Target, a DUF6879 family protein from an unclassified Streptomyces: MAELVRSRRSSISRGVRMRRARIVSEPVSEYIKYEYDVTERHNVAAGEEVRWLPRRRAADLALPGADCWLIDQEIVIFNHIDGNGNWNPATGMEVRSDPATARMVDSAFESVGERAVPHTAYQPR

Starting binder, a nanobody: QVQLQESGGGLVQAGGSLRLSCAASGRTSSLQNTGWFRQAPGKEREFVAAILLRFGLPKYVDSVKGRFTISRDNSKNTVYLEMNSLKPEDTAVYYCGAGFNLRLLRRSEDDYDYWGQGTQVTVSS

Backbone model:
């Protein structure tokens, strides 16, 4: 699963705190089925807007090379997974504040968001 | 609902140090940020420092950079403000606020949903 998370732009919407895009390979794993099953009570209940995109529908998108968060439209946090699929918080977090990286991540988020479907309309296969 | 309790205030000579704590209880799992604000008599409450709880990523007002350090211990639901090289101008009631917004660059009281009752810091010359 690839994941892009963007914090709420300025005070546009008071009910939505974060927008999360999840790019998944189908048929989905048991882990992704679990993440799907808990999304409503964990993410949506906490004010997240969650959208899903099957990876086959993202093949022509330029995506960041790592899972990332865009905060305040200026701060990018990359979460790097090691070669064994593990994340180490001491070494796996990269913080970037350069405008070019923020624009790249924001553009990728918009492109995914245009194709992705709302959580309420997504049915994992 | 979340309750916040500040502690660690007191009287200290200029050049001294204090460590403030902000302990959160209740439904803390959805909190995204904690910030410290201070209010001197006859003045408006002003931003001091904030931290994104998920990442440990800090932000400071310029007047405290290099002297104050904000940190968190998520296992104890507690945020700390280590204040070094204290000046008489740092004298104020210090309040912690916590909220659900993944925001760091915004320094507004309106970005915080819960507040503690405050702890007095007095720096004598």
């Amino acid at each position: 699963m690839a994941e892009l998370v963007r914090s709420r732009r300025s005070s546009i919407s008071r009910g939505v705190r974060m927008r999360r895009a999840r790019i998944v390979s189908e048929p989905v794993s048991e882990y992704i089925k679990y993440e799907y099953d808990v999304t409503e009570r964990h993410n949506v209940a906490a004010g997240e807007e969650v959208r899903w995109l099957p990876r086959r529908r993202a093949a022509d998108l330029a995506l960041p090379g790592a899972d990332c968060w865009l905060i305040d439209q200026e701060i990018v946090i990359f979460n790097h997974i090691d070669g064994n699929g593990n994340w180490n918080p001491a070494t796996g977090m990269e913080v970037r504040s350069d405008p070019a990286t923020a624009r790249m991540v924001d553009s990728a988020f918009e492109s995914v968001g245009e194709r992705a479907v709302p959580h309420t309309a997504y049915q994992p296969r | 609902q979340v309750q916040l309790q500040e502690s660690g205030g007191g009287l200290v000579q200029a050049g001294g140090s204090l460590r403030l704590s902000c302990a959160a209880s209740g439904r803390t799992s959805s909190l995204q940020n904690t910030g410290w604000f201070r209010q001197a008599p006859g003045k408006e409450r002003e931003f001091v420092a904030a931290i994104l709880l998920r990442f440990g990523l800090p932000k400071y007002v310029d007047s405290v950079k290099g002297r104050f350090t904000i940190s968190r211990d998520n296992s104890k639901n507690t945020v700390y403000l280590e204040m070094n090289s204290l000046k008489p101008e740092d004298t104020a009631v210090y309040y912690c606020g916590a909220g659900f917004n993944l925001r760091l660059l915004r320094r507004s009281e309106d970005d915080y949903d819960y507040w503690g009752q405050g702890t007095q810091v007095t720096v004598s010359s």

The site is a patch of target strands and adjoining loops. Hydrophobic M18, W69, I71, I75, I77, M93 and V95 lie alongside charged R17, D72 and E74, and the binder meets them mainly with CDR2 and CDR3. Numbering is sequential along each chain, not an antibody scheme. All structures and outcomes here are model predictions, with no experimental test behind them.

## Trial 1

The change is R106->G, at a CDR3 arginine that only grazes target D72. Predicted call: much worse. No reliable pose emerges, which so faint a contact does not explain. The starting design stays.

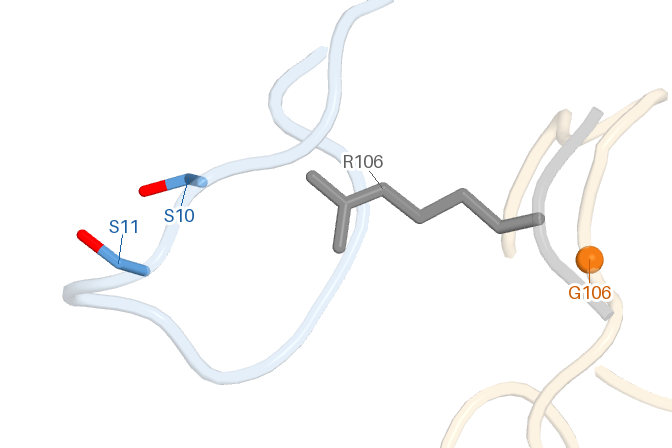
R106->G near target S10 and S11, with the old side chain gray, the new one orange and target residues blue. Throughout, dashed lines are the polar contacts of just the one model drawn; the text counts only contacts that most of the models share.

## Trial 2

F100->L/R103->T/D111->F alters CDR3. F100 rests on target R17, R103 brushes target R8 through S11 and D72, and D111 has no lasting contact.

With this set, binding rises, per the model, and all three changes are kept. L100 still meets R17, F111 stays free, and T103 hydrogen-bonds to D72. A short hydroxyl side chain may suit this spot better than an arginine near the target's own arginines, though its share is not isolated.

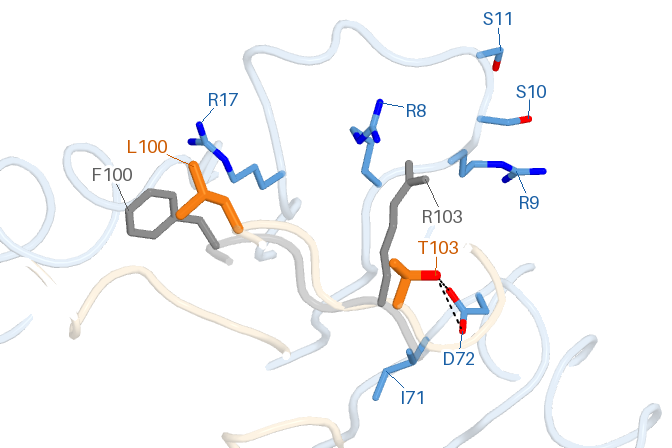
R103->T and F100->L with target R8, R9, R17 and D72.

## Trial 3

L57->V/R106->G shortens a CDR2 leucine lying on target I77 and V95, and replaces an arginine that now has no steady partner.

Against the best design so far, the pair likely wins on binding, and it carries forward. The pose shifts: V57 sits on I75 and V95, while binder N101 and T103 reach target V16. G106 makes no steady contact. Given trial 1, its effect seems to depend on the surrounding sequence.

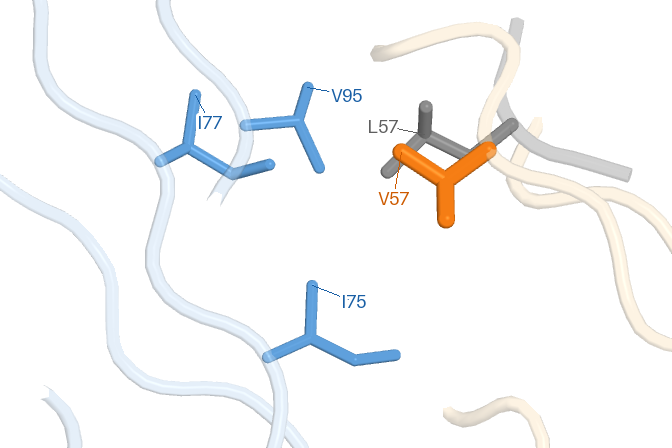
L57->V with target I75, I77 and V95.

## Trial 4

Next is R54->K/F55->L/D110->A. In CDR2, R54 lies against target W69, and F55 against W69, I71, I77 and M93. The backbone of D110 hydrogen-bonds to target R14.

I'd call this a heavy loser for predicted binding, so it is dropped. There is no dependable pose. Losing two flat groups beside W69 could matter, but the three changes cannot be separated.

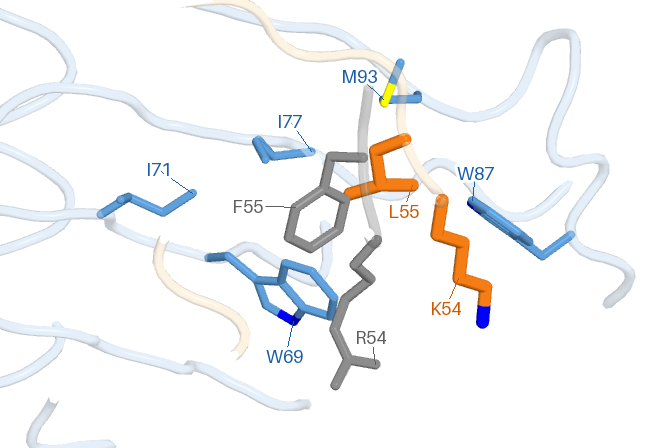
F55->L and R54->K with target W69, I71, I77 and M93.

## Trial 5

P58->G/F111->D replaces a CDR2 proline with no steady contact and restores the original aspartate at 111, where phenylalanine now touches target R9 and G15.

Predicted call: better, and both changes stay. Neither new residue holds a contact. Elsewhere, binder K59 forms a salt bridge with target E74, and L100 and N101 engage target R17. Glycine may free CDR2 to place K59, and aspartate may suit the positive surroundings of R9.

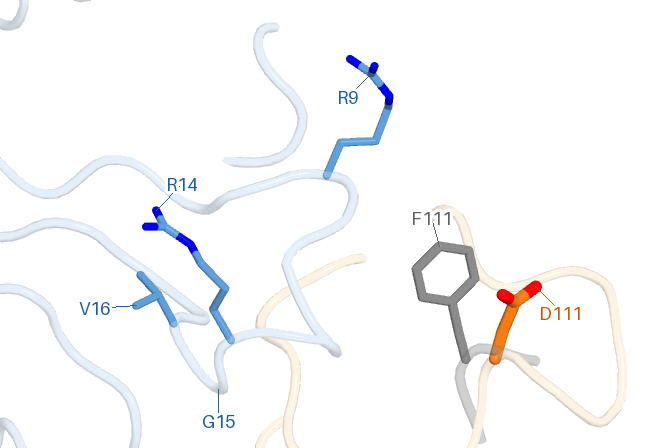
F111->D with target R9, R14, G15 and V16.

## Trial 6

T103->E/L105->Y changes two neighbors of target D72: T103 hydrogen-bonds to it and L105 leans on it.

Modelled binding drops sharply, and the pair is set aside. In a shifted pose, E103 just skims target I71 and Y105 skims R9. Both D72 contacts are gone, plausibly because glutamate repels the aspartate or tyrosine is too bulky.

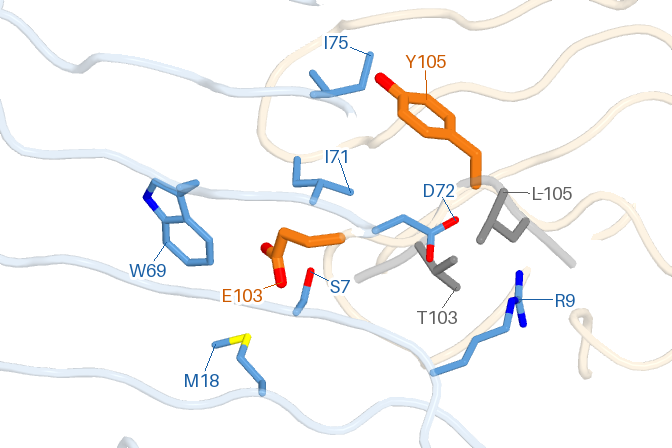
T103->E and L105->Y with target R9, I71 and D72.

## Trial 7

N101->L/T103->N/L104->K covers three hydrogen-bonding positions. N101 bonds to target R17, while T103 and the L104 backbone bond to target D72.

The trio likely loses by a wide margin to the best design so far, which stays. The model cannot place this binder confidently. Disturbing several polar anchors together may be the cause.

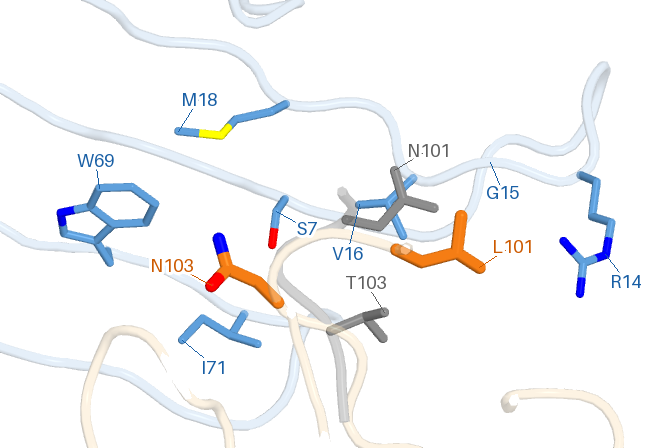
T103->N and N101->L with target S7, G15, V16 and I71.

## Trial 8

In L52->I/L100->I/T103->P, the old residues touch target I71, R17 and D72, respectively.

I'd expect this set to bind far more weakly, and it is not kept. I52 still meets I71, I100 loses R17, and the P103 backbone bonds to target S7. The pose moves, taking binder L102 off target W69 and I71. Proline has no hydroxyl for D72 and may reshape the loop.

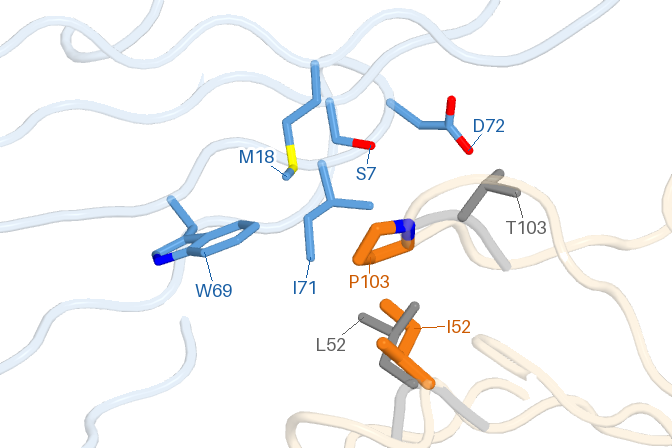
T103->P and L52->I with target S7, W69, I71 and D72.

## Trial 9

The change is L52->V/L102->K/T103->Q. L52 contacts target I71 and T103 bonds to target D72. L102 nestles against target M18, W69 and I71, with its backbone bonded to S7.

Predicted call: much worse, so nothing carries over. In the altered pose V52 hardly reaches I71 and K102 only brushes target V16, although Q103 bonds to R9 and rests on D72. A charged lysine probably fits poorly in the leucine's hydrophobic seat.

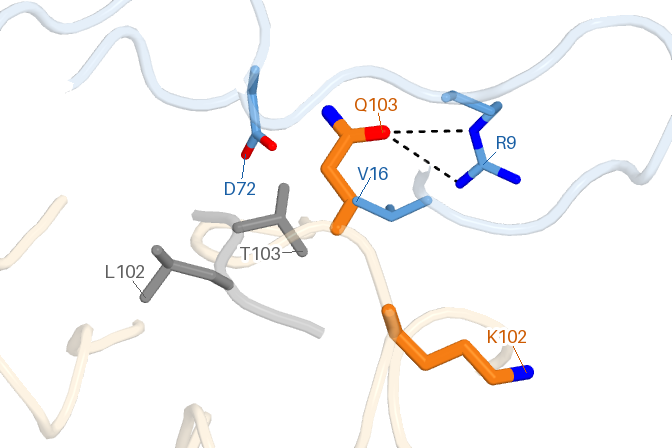
L102->K and T103->Q with target R9, V16 and D72, the old binder laid onto the new pose.

## Trial 10

K59->H/N101->D/L104->M involves the salt bridge to target E74, the hydrogen bond to target R17 and a backbone bond to target D72.

Binding falls steeply, per the model, and the set is discarded. The binder shifts and all three links disappear: H59 has no steady partner, D101 lies on target V16, and M104 grazes I71 and D72. Histidine, shorter and mostly neutral, is probably a poor substitute for lysine.

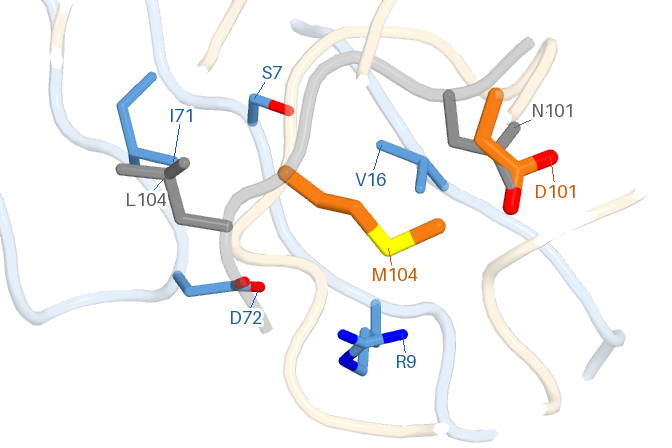
L104->M and N101->D with target V16, I71 and D72, the old binder laid onto the new pose.

## Trial 11

F55->Y adds a hydroxyl to the ring that sits among target W69, I71, I77 and M93.

Against the best design so far, it likely loses badly on binding and is dropped. No trustworthy pose remains. This lone change suggests that the hydrophobic pocket lacks room or a polar partner for the hydroxyl.

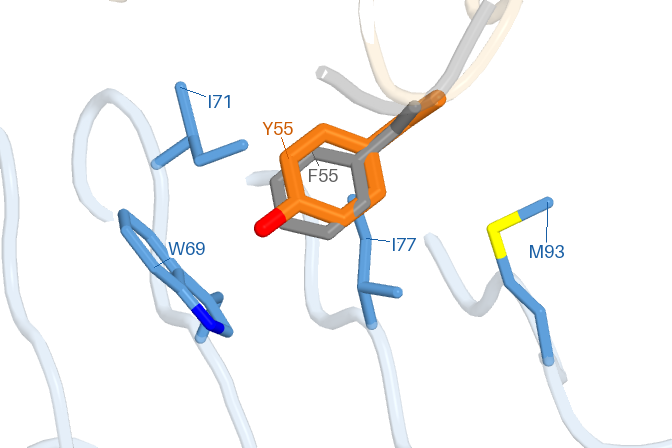
F55->Y with target W69, I71, I77 and M93.

## Trial 12

L52->M/V57->P/L104->P replaces residues that contact target I71, V95 and, through the backbone, D72.

I'd call it a major loser for computed binding, and it goes no further. The pose is unresolved. Proline lacks a backbone NH to offer D72, and two prolines could distort both loops.

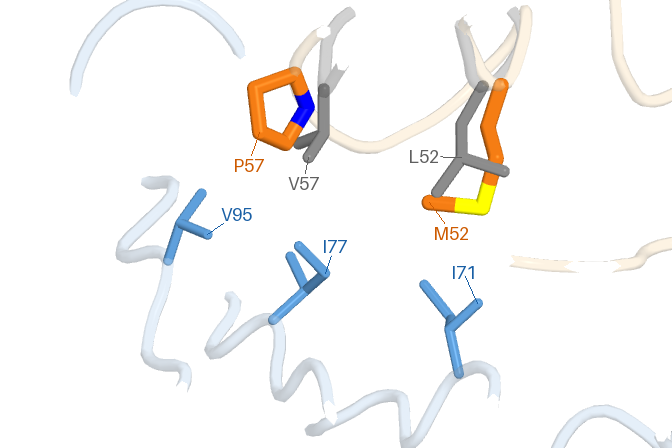
V57->P and L52->M with target I71, I77 and V95, the variant laid onto the earlier design's pose.

## Trial 13

F55->A/L100->D removes the ring from the pocket of target W69, I71, I77 and M93, and puts an acid where leucine rests on target R17.

Predicted call: worse, and the pair is not kept. The pose slides, A55 touches target I77 and V95, and binder R54 leaves W69. D100 has no steady contact. Alanine is probably too small to fill the pocket.

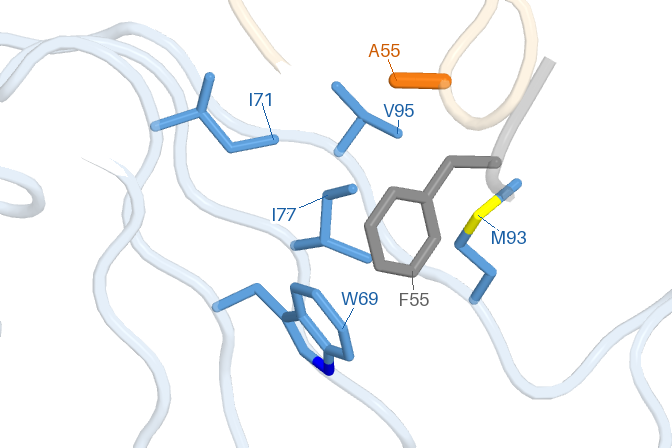
F55->A with target W69, I71, I77, M93 and V95.

## Trial 14

L52->D/L105->G replaces leucines that lie on target I71 and D72, respectively.

Tried together, they cut modelled binding severely and are dropped. No convincing pose forms. A charge against I71 and the loss of a side chain over D72 are both plausible causes.

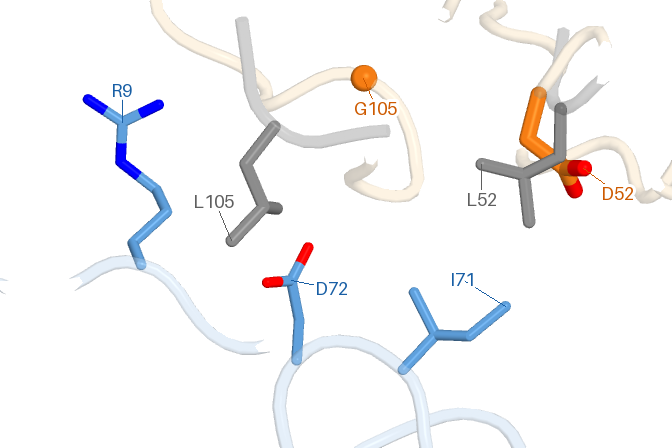
L105->G and L52->D with target R9, I71 and D72.

## Trial 15

L100->D comes alone this time, again replacing the leucine on target R17.

It likely wins on binding against the best design so far, and it is kept. D100 makes no stable contact, not even a salt bridge with R17. Instead, binder N101 leaves R17 to touch target G15 and bond to the V16 backbone, and binder V57 gains target I75. The benefit seems indirect, and it points to F55->A as the liability in trial 13.

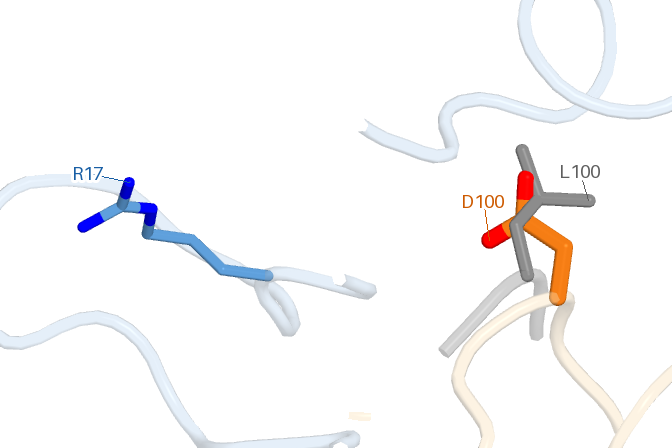
L100->D with target R17.

## Trial 16

L104->F/L105->P alters two CDR3 leucines. L104 touches target I75 and bonds to D72 through its backbone. L105 lies on target R9 and D72, its backbone bonded to R9.

I'd call the pair a large loss for predicted binding, so both leucines stay. F104 retains the D72 bond but loses I75, P105 holds no contact, and binder F55 comes off target I71. The bulky ring or the rigid proline may unseat the loop.

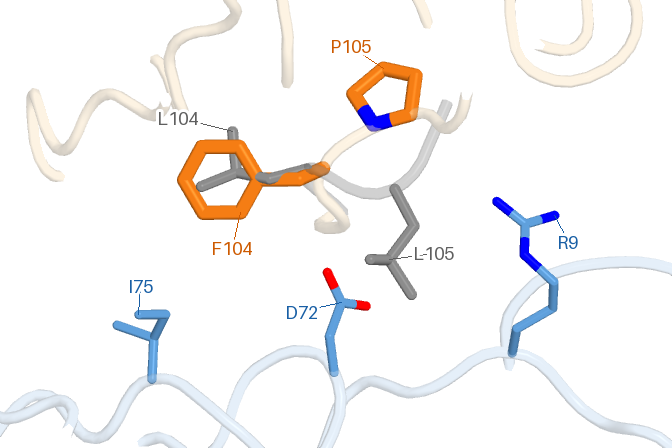
L104->F and L105->P with target R9, D72 and I75.

## Trial 17

N101->L replaces the asparagine that lies against target G15 and V16 and bonds to the V16 backbone.

Predicted call: worse, and asparagine stays. L101 keeps only G15, and binder F55 loses target I71. Leucine is similar in size but has no amide, so the missing hydrogen bond is the likely cost.

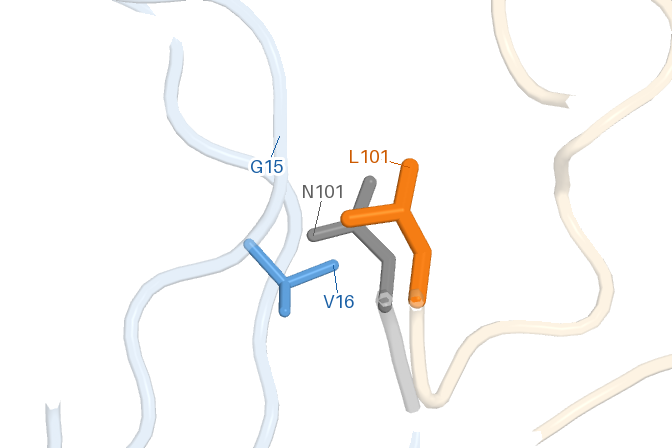
N101->L with target G15 and V16.

## What this target wants

The best design overall comes from trial 15: QVQLQESGGGLVQAGGSLRLSCAASGRTSSLQNTGWFRQAPGKEREFVAAILLRFGVGKYVDSVKGRFTISRDNSKNTVYLEMNSLKPEDTAVYYCGAGDNLTLLGRSEDDYDYWGQGTQVTVSS

It carries L57->V/P58->G/F100->D/R103->T/R106->G, has a confidently modelled interface, and is predicted to bind far better than the start.

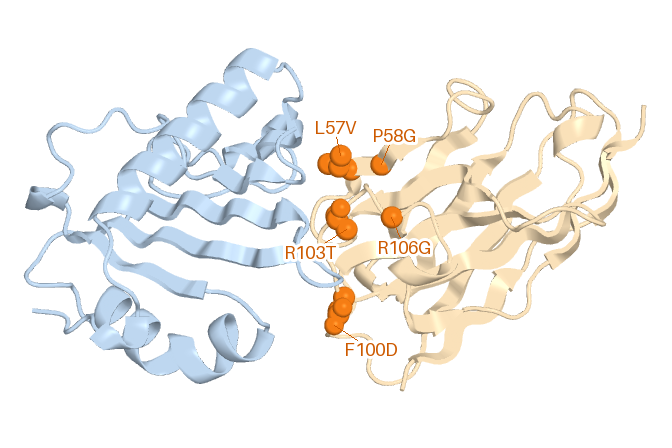
The final complex, with the target pale blue, the binder pale orange and side chains that differ from the start as orange spheres.

The predictions favor hydrophobic side chains on the target's strands. Binder F55 fills the pocket of W69, I71, I77 and M93, and L102 covers M18, W69 and I71. Around them, binder L52 meets I71, R54 meets W69, and V57 meets I75 and V95.

They also favor polar anchors nearby: the N101 amide at the target's V16 backbone, the T103 hydroxyl at D72, and leucines at 104 and 105 whose backbones bond to D72 and R9. Binder K59 and D111 pair with target E74 and R9, although the R9 bridge also appears in losing designs. At binder position 100, aspartate is preferred to leucine despite making no steady contact.

The clearest things to avoid are tyrosine or alanine at binder position 55 and leucine at 101. The predictions also disfavor charges at 52 or 102, an acid at 103, and prolines at 103 to 105, though these appear only alongside other changes.